Interviewer: A histidine on a helix stands out at this site on a bacterial gamma carbonic anhydrase family protein, beside a nonpolar patch edged with lysines.

The target is: MVIEHHGKKPKIHSDAFVAETAVVIGDVTIGKDSSIWYGAVLRGDINSITIGERTSIQDNCVVHVDEDKPVVVGNDVTVGHGVILHGCKIGNKVLVGMGAVILDGAEIGDGAIVAAGAVVKEGQVVPPLTLVAGVPAQPKKKLDESVLEALKEHAEKYSKYAKTYSKDEN

The starting minibinder is: QKFKSSTEIIEAFKEIVEEKREESGEELTEEQYESLMEYFYEMGLGPPSGVEQLEILGIETDEDLWDFMLDVVRSQ

Folding the sequences together gives this model.
């Protein structure tokens, strides 16, 4: 469902996929070849949500904002099942592992990996090419630059998956 | 060879931990050996996410997995 809120209607690129059971509300922009999967909720009611290109917001994710904390997700990002993004900024070529929670003011650098189930605290800055894990998330390993291509390819795989779902809808 | 399931990853890691513990016993402290499975799960390598994360990290063999986890534990 795509829902207008206070005169703002989501801006969804024609090549993006939005699953039938996803709920996208208000000031939301979704870039080319991105996908919003089943049961996800993106609520841009009191601030904006911007999703870049070739980025997947997977099943049952929740994306919400605060008055001074928009959500920005860059390009080639994989946001795994059941992730909560609240008022945070995510760079490019990032993996957010399933079930992770990223809180207001947190910033995730390019090429970072947030392990499944981790909680990135309010205002926490995850440097580029860093794996963080745990509750609260702590740096666990500096990543080699080669992961950037792997992360991009992984994001592209989900972009291709989404196209098969669009074709199957009649 | 690449890992095909989370069960395969868990079994491989448990086996290589025991092998390394028996070979030397001094590569890690006893406390570190006892913490390895906790770190393994914390890193998201358990079900269901492990296959995906190992693929991205370029971890293809039991020895790759051991080296990765050894580095993680020693960095604590």
């Amino acid at each position: 469902m795509v829902i207008e809120h206070h005169g703002k209607k989501p801006k969804i690129h024609s090549d993006a996929f939005v699953a039938e059971t996803a709920v996208v509300i208000g000031d939301v922009t979704i870039g080319k070849d991105s996908s919003i999967w089943y049961g996800a909720v993106l609520r841009g009611d009191i601030n904006s949500i911007t999703i870049g290109e070739r980025t997947s917001i997977q099943d049952n994710c929740v994306v919400h904002v605060d008055e001074d904390k928009p959500v920005v997700v860059g390009n080639d990002v994989t946001v795994g099942h059941g992730v909560i993004l609240h008022g945070c900024k995510i760079g490019n070529k990032v993996l957010v592992g399933m079930g992770a929670v990223i809180l207001d003011g947190a910033e995730i650098g390019d090429g970072a990996i947030v392990a499944a189930g981790a909680v990135v605290k309010e205002g926490q800055v995850v440097p580029p090419l860093t794996l963080v894990a745990g509750v609260p998330a702590q740096p666990k390993k500096k990543l080699d630059e080669s992961v950037l291509e792997a992360l991009k390819e992984h994001a592209e795989k989900y972009s291709k998956y989404a196209k098969t779902y669009s074709k199957d809808e009649n | 060879q690449k890992f095909k399931s989370s069960t395969e990853i868990i079994e491989a890691f448990k086996e290589i931990v025991e092998e390394k513990r028996e070979e030397s016993g001094e590569e890690l402290t006893e406390e570190q050996y006892e913490s390895l499975m906790e770190y393994f799960y914390e890193m998201g390598l358990g079900p269901p996410s492990g296959v995906e994360q190992l693929e991205i990290l370029g971890i293809e063999t039991d020895e790759d997995l051991w080296d990765f986890m050894l580095d993680v534990v020693r960095s604590q």

How do they meet?

Designer: The binder's E52 hydrogen-bonds to that histidine, H154. Binder residues M43, P48, I56 and L57 cover nonpolar surface, while E42, E55 and D71 pair with the target's K140, K157 and K141, respectively. All structures and outcomes here are computed, not measured, and real binding may differ.

Interviewer: What does mutating the binder from Q to E at position 53 do?

Designer: Predicted binding is essentially unchanged. Q53, on helix 3, only grazes the target's L95, A115 and A116, and glutamate stays similarly detached. The starting design remains the current lead.

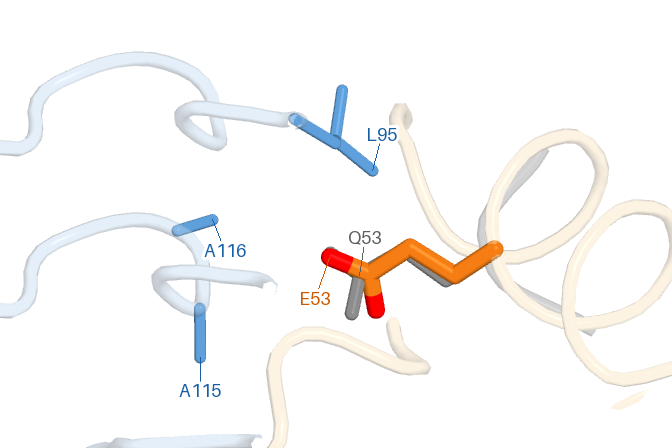
Q to E at position 53 near target L95, A115 and A116, with the old side chain gray, the new one orange and target residues blue. Only one of the repeated predictions is pictured each time, with dashes for its possible hydrogen bonds; the discussion ignores those that don't recur across predictions.

Interviewer: And E to K at position 52, Q to F at 53 and D to E at 71?

Designer: That step is predicted to impair binding. F53 reaches the target's L95, I113 and L131, E71 keeps its salt bridge, and the binder's S75 gains a hydrogen bond to K140's backbone. But K52 lacks the hydrogen bond to H154, and the binder's L57 leaves I113. No single mutation can be blamed.

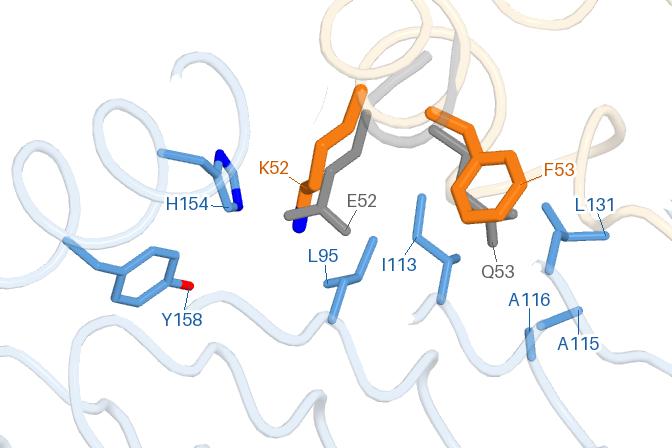
Q to F at position 53 and E to K at 52, with target L95, I113, L131 and H154.

Interviewer: What about E to K at position 52 with I to L at 56?

Designer: It is expected to hurt badly, and no reliable bound arrangement emerges. In the current lead, both residues touch H154, and I56 also meets the target's L151. Charge reversal, altered branching or both could be responsible.

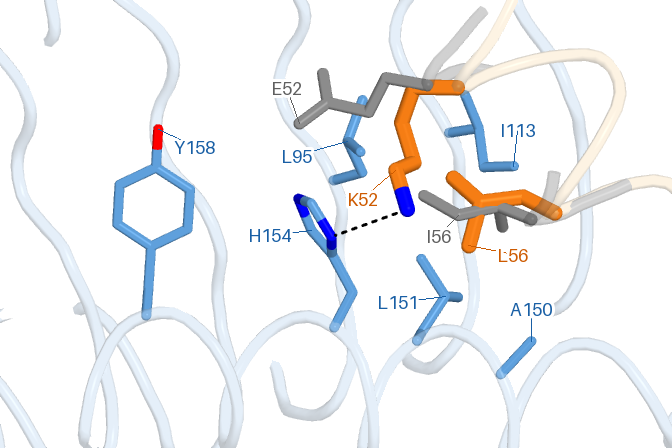
I to L at position 56 and E to K at 52, with target L151, H154 and Y158.

Interviewer: Take T to E at position 7, E to L at 42 and S to P at 49.

Designer: The predicted effect is negative. L42, on helix 2, still touches the target's G134 but loses A133 and the salt bridge to K140, a plausible cost. P49 settles against the target's M98 as the binder's P48 leaves it, and L57 loses I113. Position 7 has no lasting contact either way.

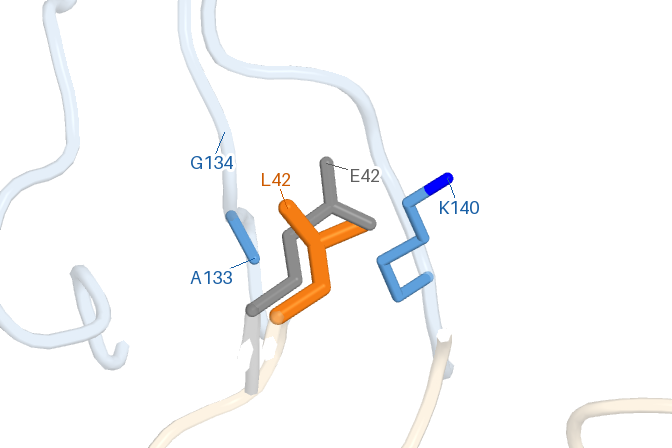
E to L at position 42, with target A133, G134 and K140.

Interviewer: How about S to D at position 49 with I to L at 56?

Designer: This is predicted to impair binding severely, leaving the placement uncertain. S49 skims the target's M98 and A116, where a charge may be unwelcome. Leucine at 56 is again suspect, though it never appears alone.

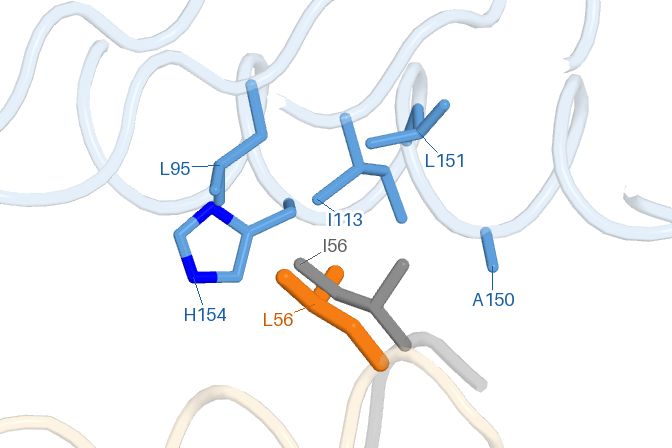
I to L at position 56, with target L95, I113, L151 and H154.

Interviewer: And E to D at position 55 with L to M at 57?

Designer: The predicted effect is neutral, so the current lead stays. The shorter D55 loses the salt bridge to K157. M57 keeps the target's I113 and trades L131 for L143, while the binder's M43 and F68 pick up A133 and L131. Either the bridge matters little or the new packing compensates.

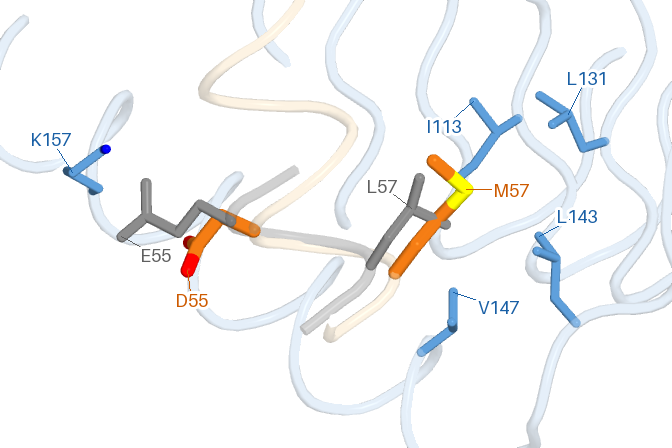
L to M at position 57 and E to D at 55, with target I113, L131, L143 and K157.

Interviewer: What happens with L to E at position 57?

Designer: It is expected to hurt greatly, with no dependable docking. L57 lies against the target's I113 and L131, and burying a carboxylate there would probably cost hydration without supplying a charged partner.

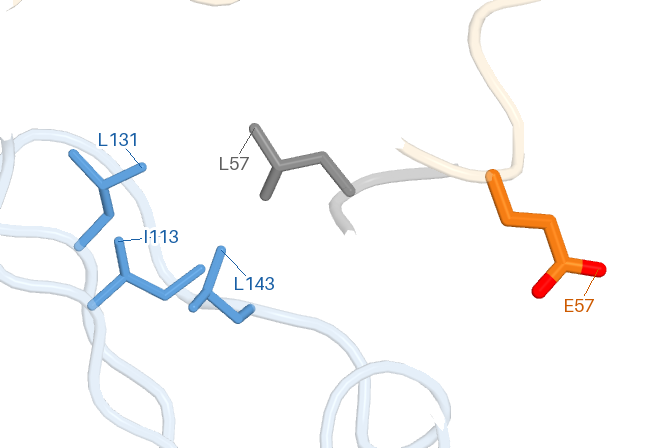
L to E at position 57, laid onto the earlier design's pose, with target I113, L131 and L143.

Interviewer: Consider E to Y at position 42 and E to R at 52.

Designer: The predicted effect is strongly negative, and the complex is too uncertain to read. Both glutamates give way to bulkier residues, so losing their pairings with K140 and H154 may contribute.

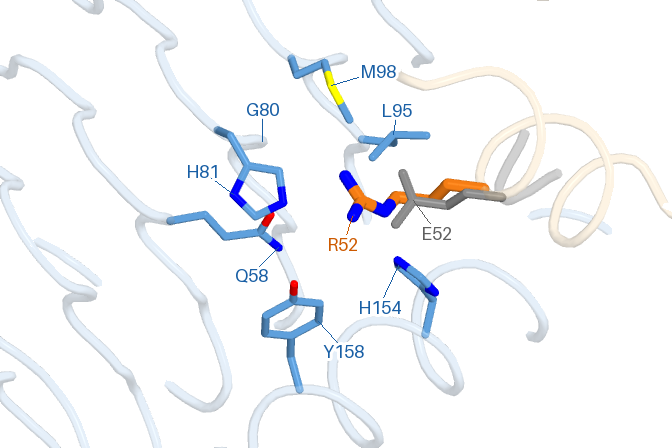
E to R at position 52, with target residues including M98, H154 and Y158.

Interviewer: What about Q to M at position 53?

Designer: That is predicted to improve binding, and the variant becomes the current lead. Where glutamine hardly engages, methionine rests on the target's I113, although the binder's L57 gives up that contact. A flexible, nonpolar chain seems to suit this patch.

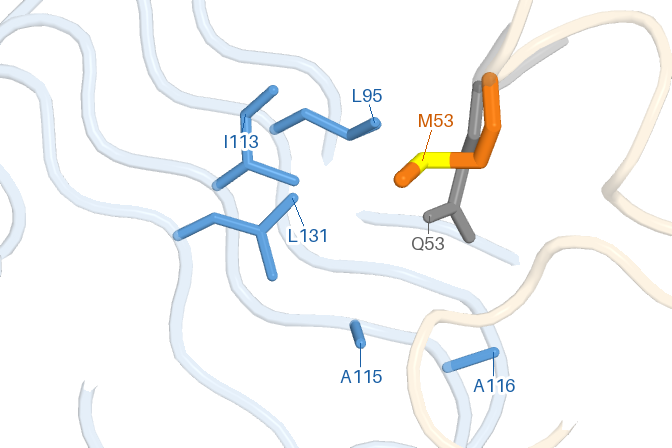
Q to M at position 53, with target L95, I113, A115, A116 and L131.

Interviewer: And Y to W at position 33, E to D at 38 and M to L at 43?

Designer: Together they are expected to help, and all carry forward. On helix 2, positions 33 and 38 make no sustained target contact, and L43 meets L131 and K140 just as methionine does. The contacts don't explain the gain.

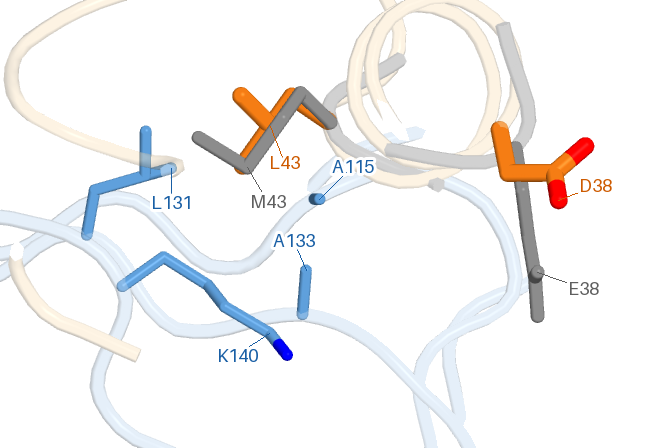
M to L at position 43 and E to D at 38, with target L131, A133 and K140.

Interviewer: What does Q to K at position 76 do?

Designer: It is predicted to impair binding. In the current lead this terminal glutamine brushes the target's P139 and K140, whereas lysine makes no stable contact, perhaps because K140 repels it.

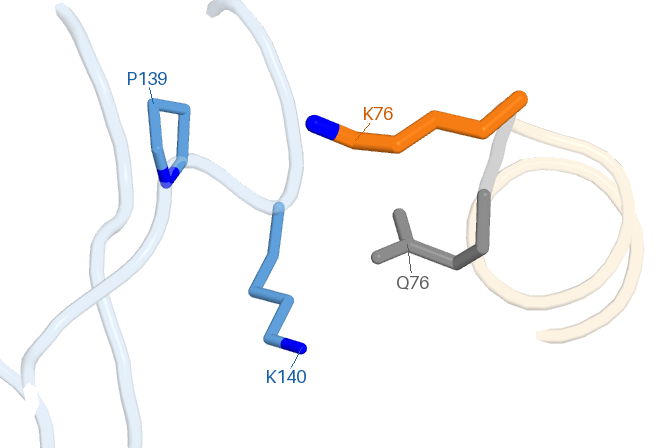
Q to K at position 76, with target P139 and K140.

Interviewer: How about M to L at position 53 with I to Y at 56?

Designer: The pair is expected to hurt substantially. L53 still touches I113, and Y56 keeps L151 and H154 while adding the target's L95 and a hydrogen bond to H154. The ring may fit awkwardly, but the contacts alone don't account for the decline.

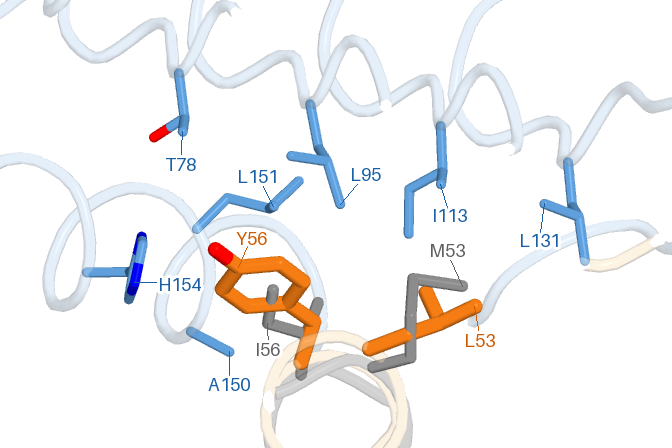
I to Y at position 56 and M to L at 53, with target L95, I113, L151 and H154.

Interviewer: And E to T at position 52 with S to A at 75?

Designer: Predicted binding holds about level, so neither is kept. In the current lead E52 leans on H154 without a hydrogen bond, and threonine does likewise. On helix 4, A75 gives up only a faint touch on K140.

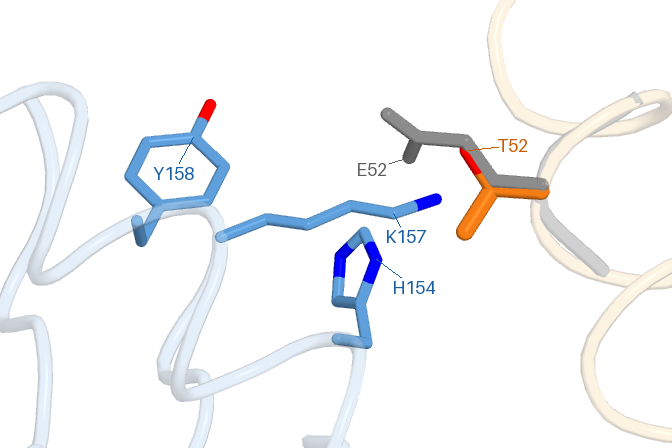
E to T at position 52, with target H154, K157 and Y158.

Interviewer: What of I to L at position 10 and Y to L at 39?

Designer: The predicted effect is positive, making this the current lead. Position 10, on helix 1, has no regular target contact, and position 39, on helix 2, only skims K140 before and after. Better packing within the binder is possible, but the interface offers no explanation.

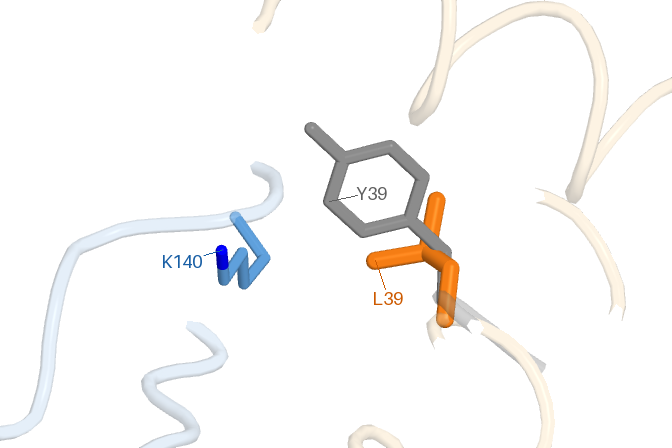
Y to L at position 39, with target K140.

Interviewer: And E to H at position 52?

Designer: Little change is predicted, and the current lead stands. Histidine rests against H154 as glutamate does, suggesting the negative charge is dispensable here.

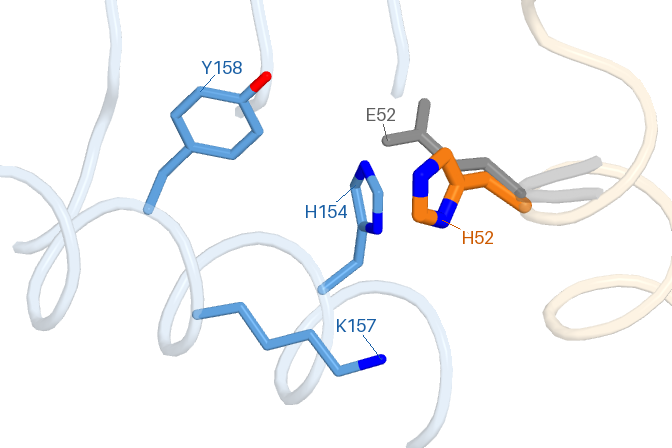
E to H at position 52, with target H154, K157 and Y158.

Interviewer: Which design comes out best overall?

Designer: The one carrying L10, W33, D38, L39, L43 and M53. It is predicted to bind far better than the start, with a confidently modelled interface.

Its sequence is: QKFKSSTEILEAFKEIVEEKREESGEELTEEQWESLMDLFYELGLGPPSGVEMLEILGIETDEDLWDFMLDVVRSQ

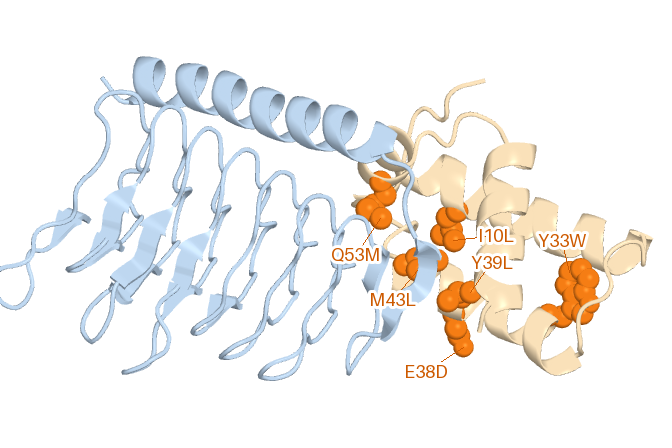
The whole final complex, with the target pale blue, the binder pale orange and side chains that differ from the start as orange spheres.

Interviewer: So what does this target want from a binder?

Designer: The predictions favor a nonpolar center: methionine at 53 against the target's I113, isoleucine at 56 against L151 and H154, leucine at 43 against L131, and P48 against M98. Around it, they retain the binder's acidic E42 and D71 opposite K140 and K141, with F68 and V72 resting on K141 and Q76 hydrogen-bonding to K140. Position 52 needs to meet H154, but glutamate, threonine and histidine all seem acceptable.

The clearest things to avoid are glutamate at 57, which should stay nonpolar, and lysine at 76. The predictions also disfavor lysine or arginine at 52, leucine or tyrosine at 56, and losing the acid at 42, although those mutations only ever appear alongside others.